Scientist: The target is the YtkA-like domain-containing protein from Kibdelosporangium: MVFALWPRSATSATTMTGDSETYRVELTTSPRSGPVTTSLRVTRHDRNPVQLKEVVIDTVMPAMGHAMPQVVATRQDDRFEAQGELFTMGGLWDVSLHLADETVTVQIPVTEGKGSTSRP

The starting minibinder is: DAEGQRLVFDLFKEMARRLGLKPKNSSIALDPERDRYRIPFAFEDHELTVYAPPYRGADVSPEELERLERRYYREFVRALRRQ

The predicted pose of the binder on its target:
């Protein structure tokens, strides 16, 4: 019997792209609350090798003034990776990526808890 | 998806460059509520945000791509005029 129903993914990762003066960053994360794996691919516009050892990640939900502790992505081969909590609730979050003295900010909509309105 | 999103981002970056704009940073992400890419350009004292139709097509013809590129340019110019 054929049930060719393939759910795409219950928790699909989201990829965002951002540029600073020197760098391009592609960020991949799961936009949900709780610990997530975040992956960054960083390149330079001048095509020279990236010398960064780490990328610091800040997240803020501006509508609520909700800022999270920093999460550090460390270099793993051709990417930077981090494990940690980036988001605590649904809403629009500013994710700031610190690349030495430059910053890239991307906005990530988090859709966790649709219809949920309160927390104890 | 990611490839289409990067192509559109690069197009808007090129348009900004040709107009002599020098944002400190910029980004692109899908805004699912609007079903549009959201593309903020940050400057020293203000932000310009463009909303653009997503690039949908593995099968977009060259003619459709040209129309879409012209639409993207129009949206960029209109956003500039509002700022």
């Amino acid at each position: 019997m054929v049930f060719a129903l393939w759910p795409r993914s219950a928790t699909s990762a989201t990829t965002m792209t951002g540029d600073s003066e020197t760098y391009r960053v592609e960020l991949t994360t799961s936009p949900r609350s709780g610990p997530v794996t975040t992956s960054l691919r960083v390149t330079r516009h001048d095509r020279n090798p990236v010398q960064l050892k780490e990328v610091v990640i800040d997240t803020v939900m501006p509508a609520m003034g909700h800022a999270m502790p920093q999460v550090v992505a460390t270099r793993q081969d051709d990417r930077f990776e981090a494990q940690g909590e980036l988001f605590t609730m649904g809403g629009l979050w500013d994710v700031s990526l610190h690349l030495a003295d430059e910053t890239v900010t991307v906005q990530i909509p988090v859709t966790e808890g649709k219809g949920s309105t309160s927390r104890p | 998806d990611a490839e289409g999103q990067r192509l559109v981002f690069d197009l808007f970056k090129e348009m900004a460059r040709r107009l002599g704009l020098k944002p400190k940073n910029s980004s692109i992400a899908l805004d699912p509520e609007r079903d549009r890419y959201r593309i903020p350009f940050a400057f020293e004292d203000h932000e310009l945000t463009v909303y653009a139709p997503p690039y949908r097509g593995a099968d977009v013809s060259p003619e459709e791509l040209e129309r879409l590129e012209r639409r993207y340019y129009r949206e960029f110019v209109r956003a500039l005029r509002r700022q």

Colleague: Every structure and binding outcome here is a prediction, with no measured affinity behind it.

Scientist: What does I28R do, in the binder's first strand?

Colleague: I28 packs against target T17, and their backbones hydrogen-bond. With arginine, computed binding falls steeply and no reliable pose emerges. A long, charged side chain probably fits poorly where the two strands pair.

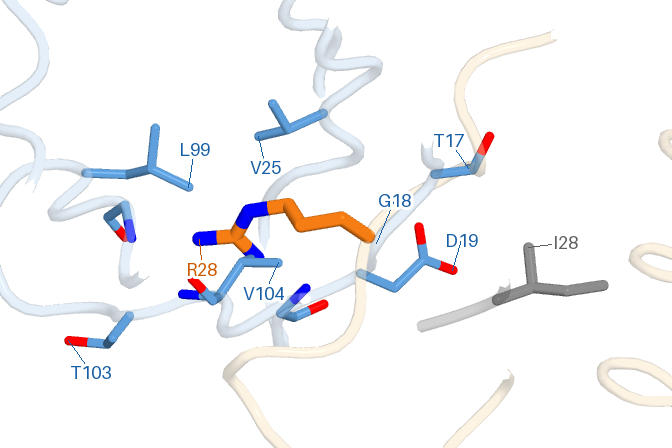
I28R overlaid near target T17, G18 and D19, with the old side chain gray, the new one orange and target residues blue. Each close-up shows one of several predicted models, with close polar atoms joined by dashes; only those that persist from model to model count as bonds in the text.

Scientist: And I28A, together with D10Q in the first helix?

Colleague: Besides I28's contact, that touches D10's salt bridge to target R24. Computed binding again drops sharply, leaving the pose uncertain. Alanine offers less packing surface and glutamine has no charge, so either could be responsible.

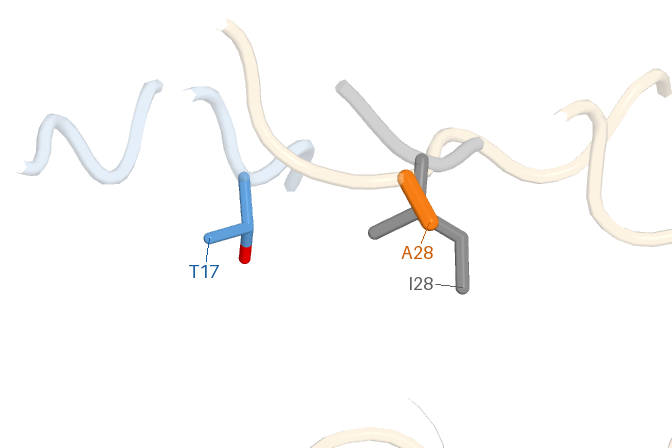
I28A overlaid beside target T17.

Scientist: What about F9T with R38Q?

Colleague: F9, on the first helix, lies across target T17, G18, D19 and R24. R38, on the second strand, packs and hydrogen-bonds with target Q107. Computed binding goes far down, with no dependable pose. Threonine probably cannot cover the ring's broad patch, though R38Q may contribute.

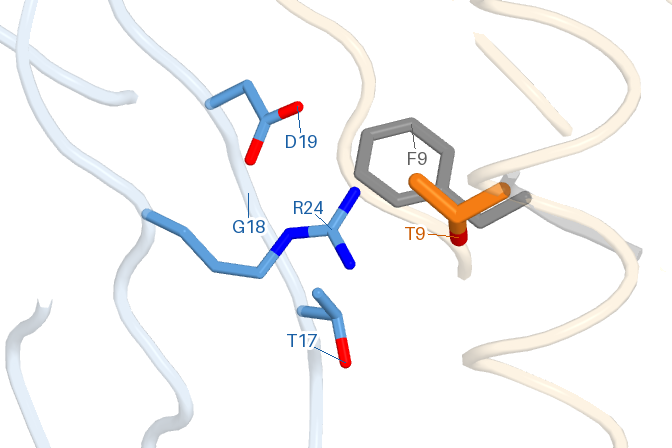
F9T overlaid near target T17, G18, D19 and R24.

Scientist: Suppose two lysines change, K13N and K24Q?

Colleague: Helical K13 packs against target D19 and forms a salt bridge with it, while K24 only grazes target D19, S20 and E21. The loss in computed binding is large, and the binder cannot be placed confidently. Removing two positive charges beside an acidic patch is a plausible cause.

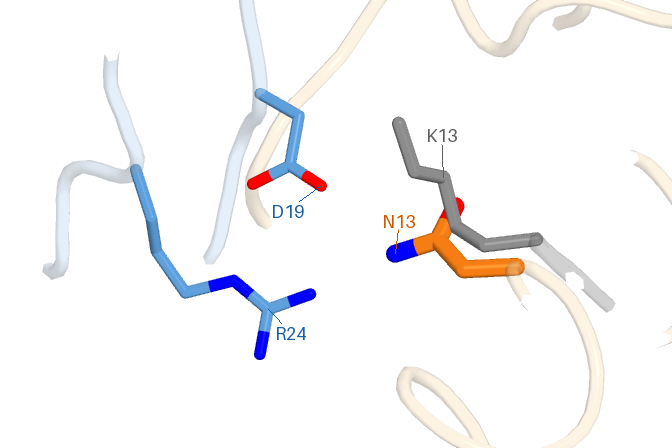
K13N overlaid near target D19 and R24.

Scientist: How do L11I and A42R fare?

Colleague: Neither L11, in the first helix, nor A42, in the second strand, has a lasting target contact. Computed binding goes up, and this variant becomes the template. R42 now packs on target T105, while I11 stays out of contact. Arginine's reach may extend the interface, although the mutations aren't tested separately.

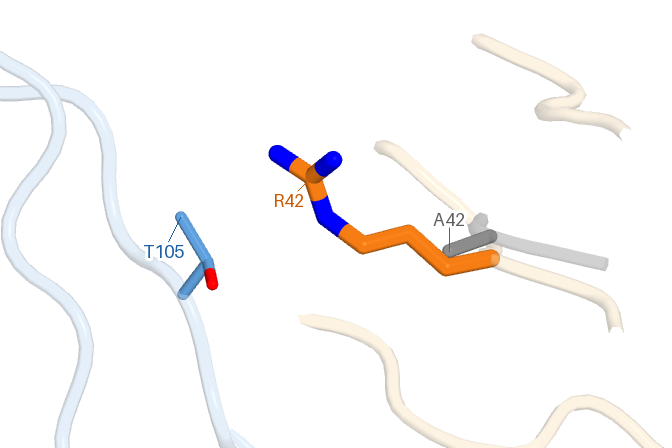
A42R beside target T105.

Scientist: What happens with F9Y and R42K?

Colleague: F9 covers target T17 to D19 and R24, and R42 rests on target T105. Computed binding holds about level, so the template stays. Tyrosine keeps the ring's packing and adds hydrogen bonds to target D19, including its backbone, but K42 hardly reaches target T105. A gain and a loss may cancel, or both may matter little.

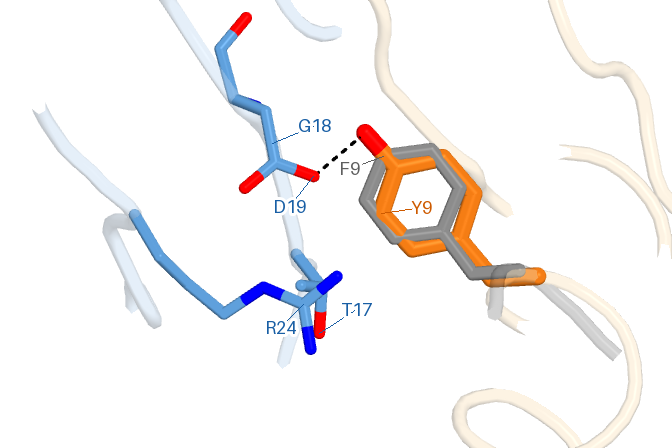
F9Y with target T17, G18, D19 and R24.

Scientist: And P40V alone?

Colleague: P40 sits in the second strand without a stable target contact. Valine raises computed binding and joins the template. It only brushes target Q107, which explains little. More likely it steadies the strand, since valine favors sheets and supplies the backbone NH that proline lacks.

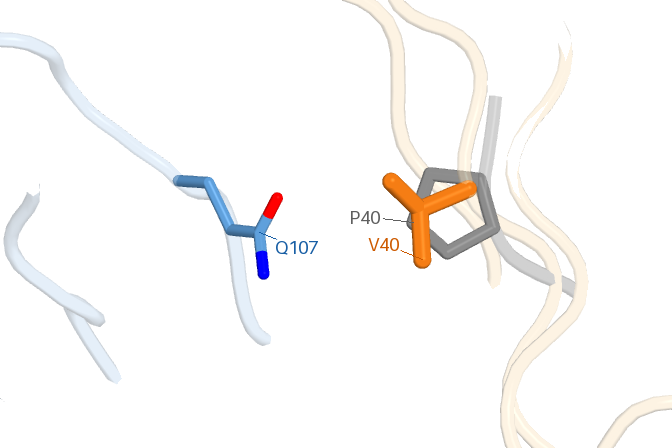
P40V beside target Q107.

Scientist: What comes of Q5K with R42H?

Colleague: Q5, early in the first helix, hydrogen-bonds to the backbone of target T15, and R42 lies against target T105. Computed binding goes down a long way. The binder docks differently, with K5 packing and forming a salt bridge at target D19, close to the like charge of target R24, and H42 on target T103. The new contacts apparently don't replace the original fit.

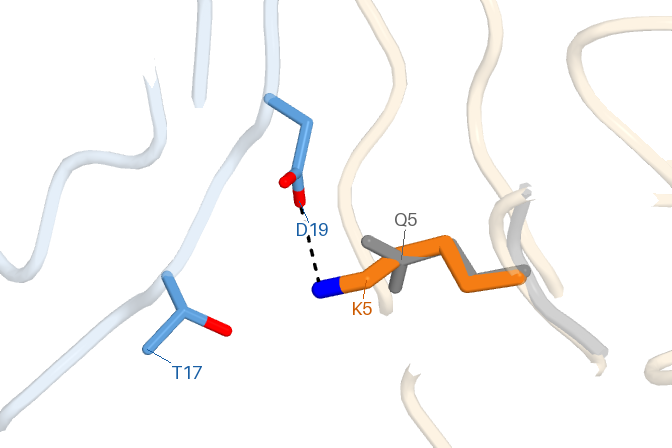
Q5K near target T17 and D19, with the template overlaid on the variant's pose.

Scientist: How about A29E, in the first strand?

Colleague: A29 packs on target M16. This single mutation sends computed binding sharply down. E29 packs on target M16 and Q107, but binder S27 loses its hydrogen bond to the backbone of target T105. A larger, charged residue seems to disturb the strand's seating at this partly hydrophobic spot.

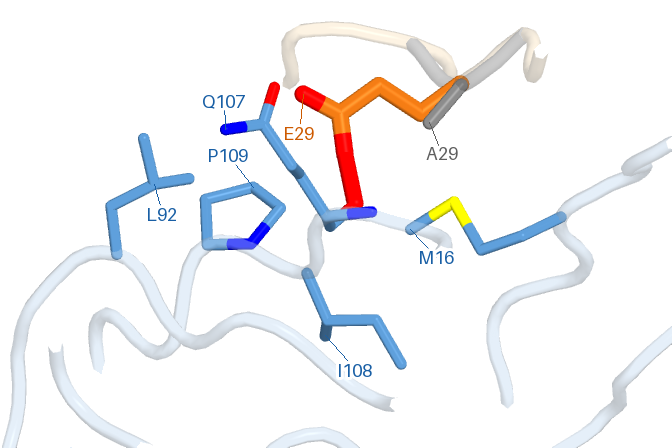
A29E among target M16, L92, Q107, I108 and P109.

Scientist: What do D10Y and R42E give?

Colleague: They replace the residues pairing with target R24 and packing on target T105, respectively. Computed binding ends up much lower. The pose changes, and neither new residue holds a target contact. Losing the salt bridge could explain it, as could reversing the charge at position 42.

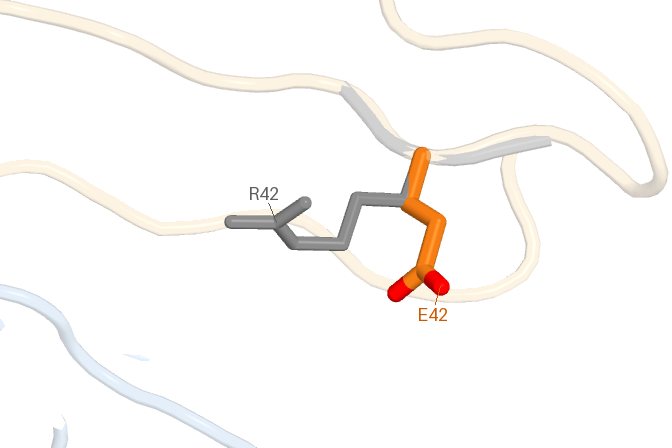
R42E, with the template overlaid on the variant's pose and no target residue close enough to draw.

Scientist: And Q5E paired with R42Y?

Colleague: The contacts at stake are Q5's bond to the target T15 backbone and R42's packing on target T105. Computed binding declines. Y42 keeps that packing, but E5 merely skims target T17. Binder N25 gains a hydrogen bond to the target T105 backbone, while binder I28 stops packing on target T17. The losses appear to outweigh the gain.

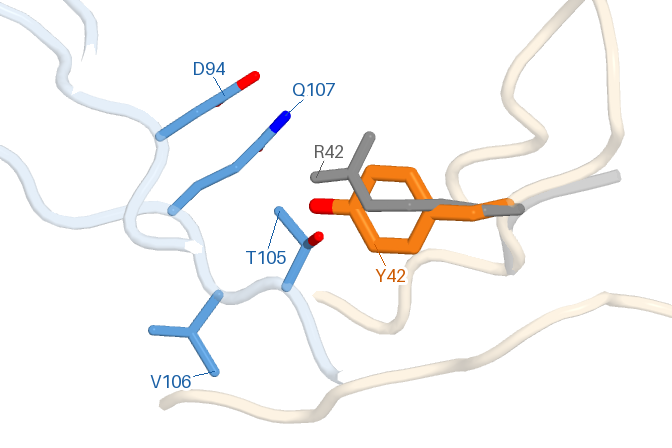
R42Y near target D94, T105, V106 and Q107.

Scientist: What if S27R accompanies R42K?

Colleague: S27, in the first strand, hydrogen-bonds to the backbone of target T105 and packs on target V106. R42 also touches target T105. Computed binding plunges, and no convincing pose remains. Since K42 is tolerated alongside F9Y, I suspect arginine is too bulky for serine's place.

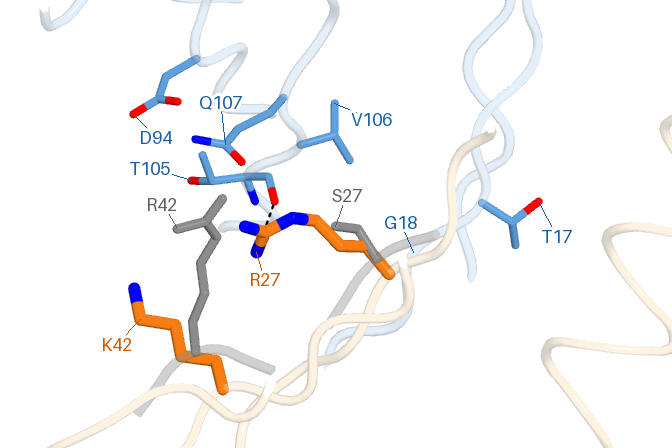
S27R and R42K near target T17, G18, D94 and T105 to Q107.

Scientist: Where do Q5K and K24F lead?

Colleague: Q5 bonds to the target T15 backbone, and K24 sits at the fringe of target D19 to E21. There is a large fall in computed binding. In an altered pose, K5 bonds to the backbone of target D101 and F24 has no persistent contact. Both Q5K variants dock differently, suggesting that glutamine helps position the helix, though each carries a second mutation.

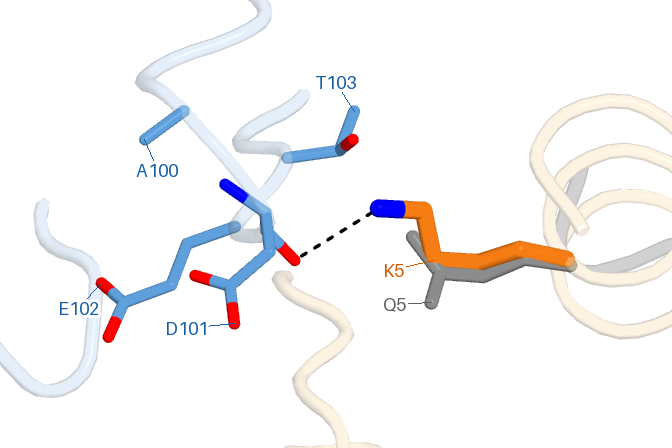
Q5K near target A100 to T103, with the template overlaid on the variant's pose.

Scientist: What about R6N and E47G?

Colleague: R6, on the first helix, forms a salt bridge with target E26, and E47, on the third strand, scarcely touches target Q107. Computed binding rises, and both mutations enter the template. N6 hydrogen-bonds to target T17 and E26 and packs on T17. G47 makes no steady contact, but binder R42 gains a salt bridge with target D94. Asparagine may fit more snugly, and removing the glutamate may free R42. The credit can't be divided.

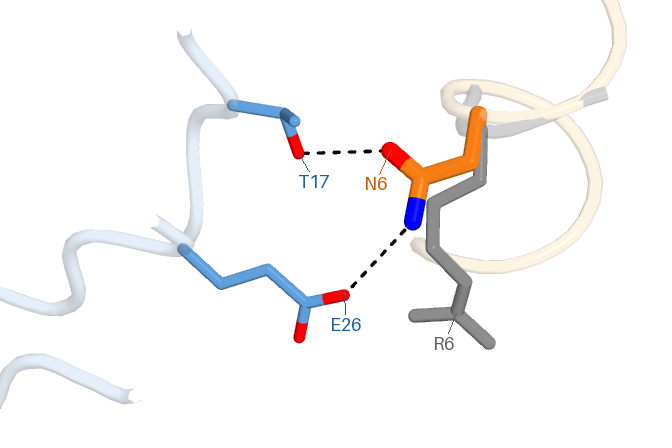
R6N with target T17 and E26.

Scientist: How does F9K with E33R turn out?

Colleague: F9 spans target T17 to D19 and R24, while loop residue E33 just grazes target T111. Computed binding is far lower. K9 still packs on target T17 to D19, hydrogen-bonding to T17 and pairing with D19, but it brings a positive charge near target R24. R33 holds no contact. The helix's contacts rearrange, and binder N6 loses its bond to target E26. Repulsion and the missing ring are likely culprits.

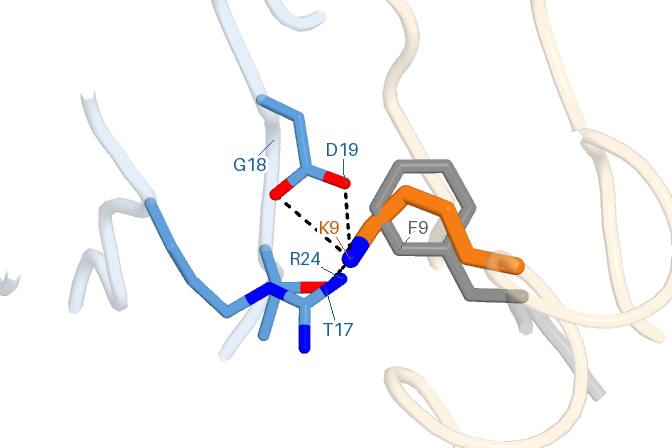
F9K with target T17, G18, D19 and R24.

Scientist: And D31N with R42K?

Colleague: D31, in the first strand, lightly touches target P109. R42 now engages both target D94 and T105. Computed binding goes down. N31 has no lasting contact, and K42 loses the salt bridge and most of the packing, although binder R38 bonds to target Q107. Lysine's shorter reach may matter more now that there is a salt bridge to lose, but D31N could also contribute.

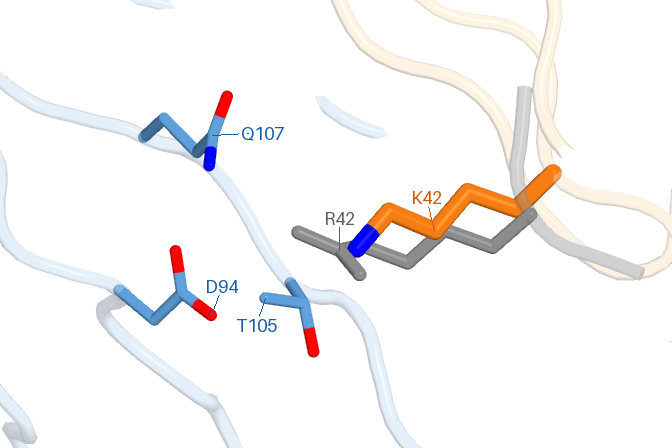
R42K near target D94, T105 and Q107.

Scientist: What do D31Y and V40T do?

Colleague: D31 sits at the edge of target P109, and V40 by now packs on target Q107. Computed binding drops heavily, without a trustworthy pose. Tyrosine may crowd the interface edge, or threonine's hydroxyl may spoil valine's nonpolar packing.

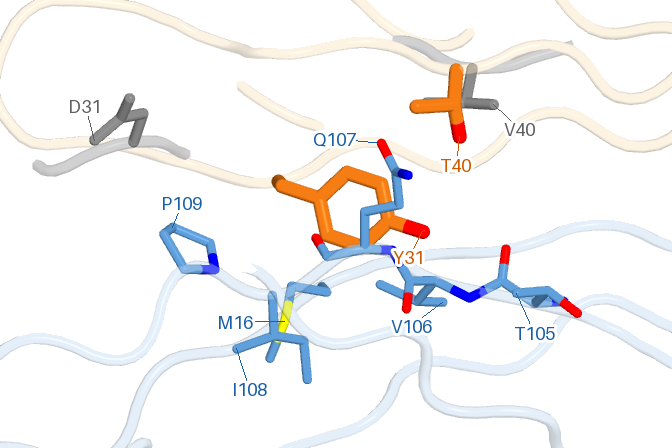
D31Y and V40T overlaid near target M16 and T105 to P109.

Scientist: Which design is best overall?

Colleague: The template carrying R6N, L11I, P40V, A42R and E47G. Its computed binding is far above the starting design's, with a confidently predicted interface: DAEGQNLVFDIFKEMARRLGLKPKNSSIALDPERDRYRIVFRFEDHGLTVYAPPYRGADVSPEELERLERRYYREFVRALRRQ

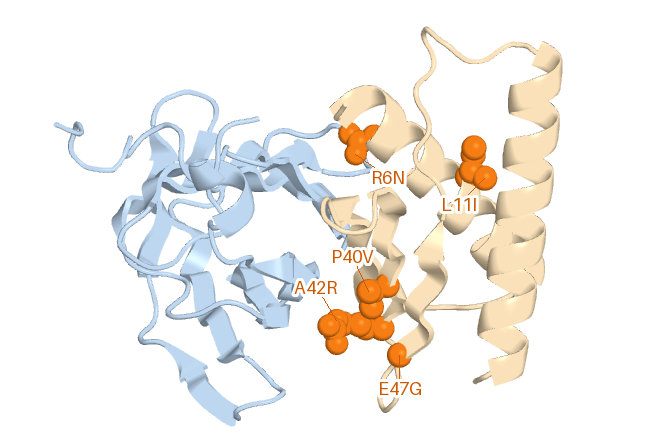
The final complex, with the target pale blue, the binder pale orange and the mutated side chains as orange spheres.

Scientist: So what does this target want from a binder?

Colleague: The predictions favor a strand whose backbone pairs with target D19 and T17, through binder S26 and I28. Binder N25 and S27 bond to the backbones of target T103 and T105. Positions 27 and 29 seem to need small side chains, and 28 a branched hydrophobic one.

On the helix, they favor an aromatic ring at 9, neutral amides at 5 and 6, and opposite charges matching the target's: binder D10 for target R24, and binder K13 for target D19. On the second strand, they favor valine at 40 against target Q107, and arginine at 42 reaching target D94 and T105.

They disfavor large, charged residues at 27 to 29, lysine at 5 or 9, and proline at 40. Many of these preferences rest on paired mutations, so the single changes at 28, 29 and 40 give the clearest evidence.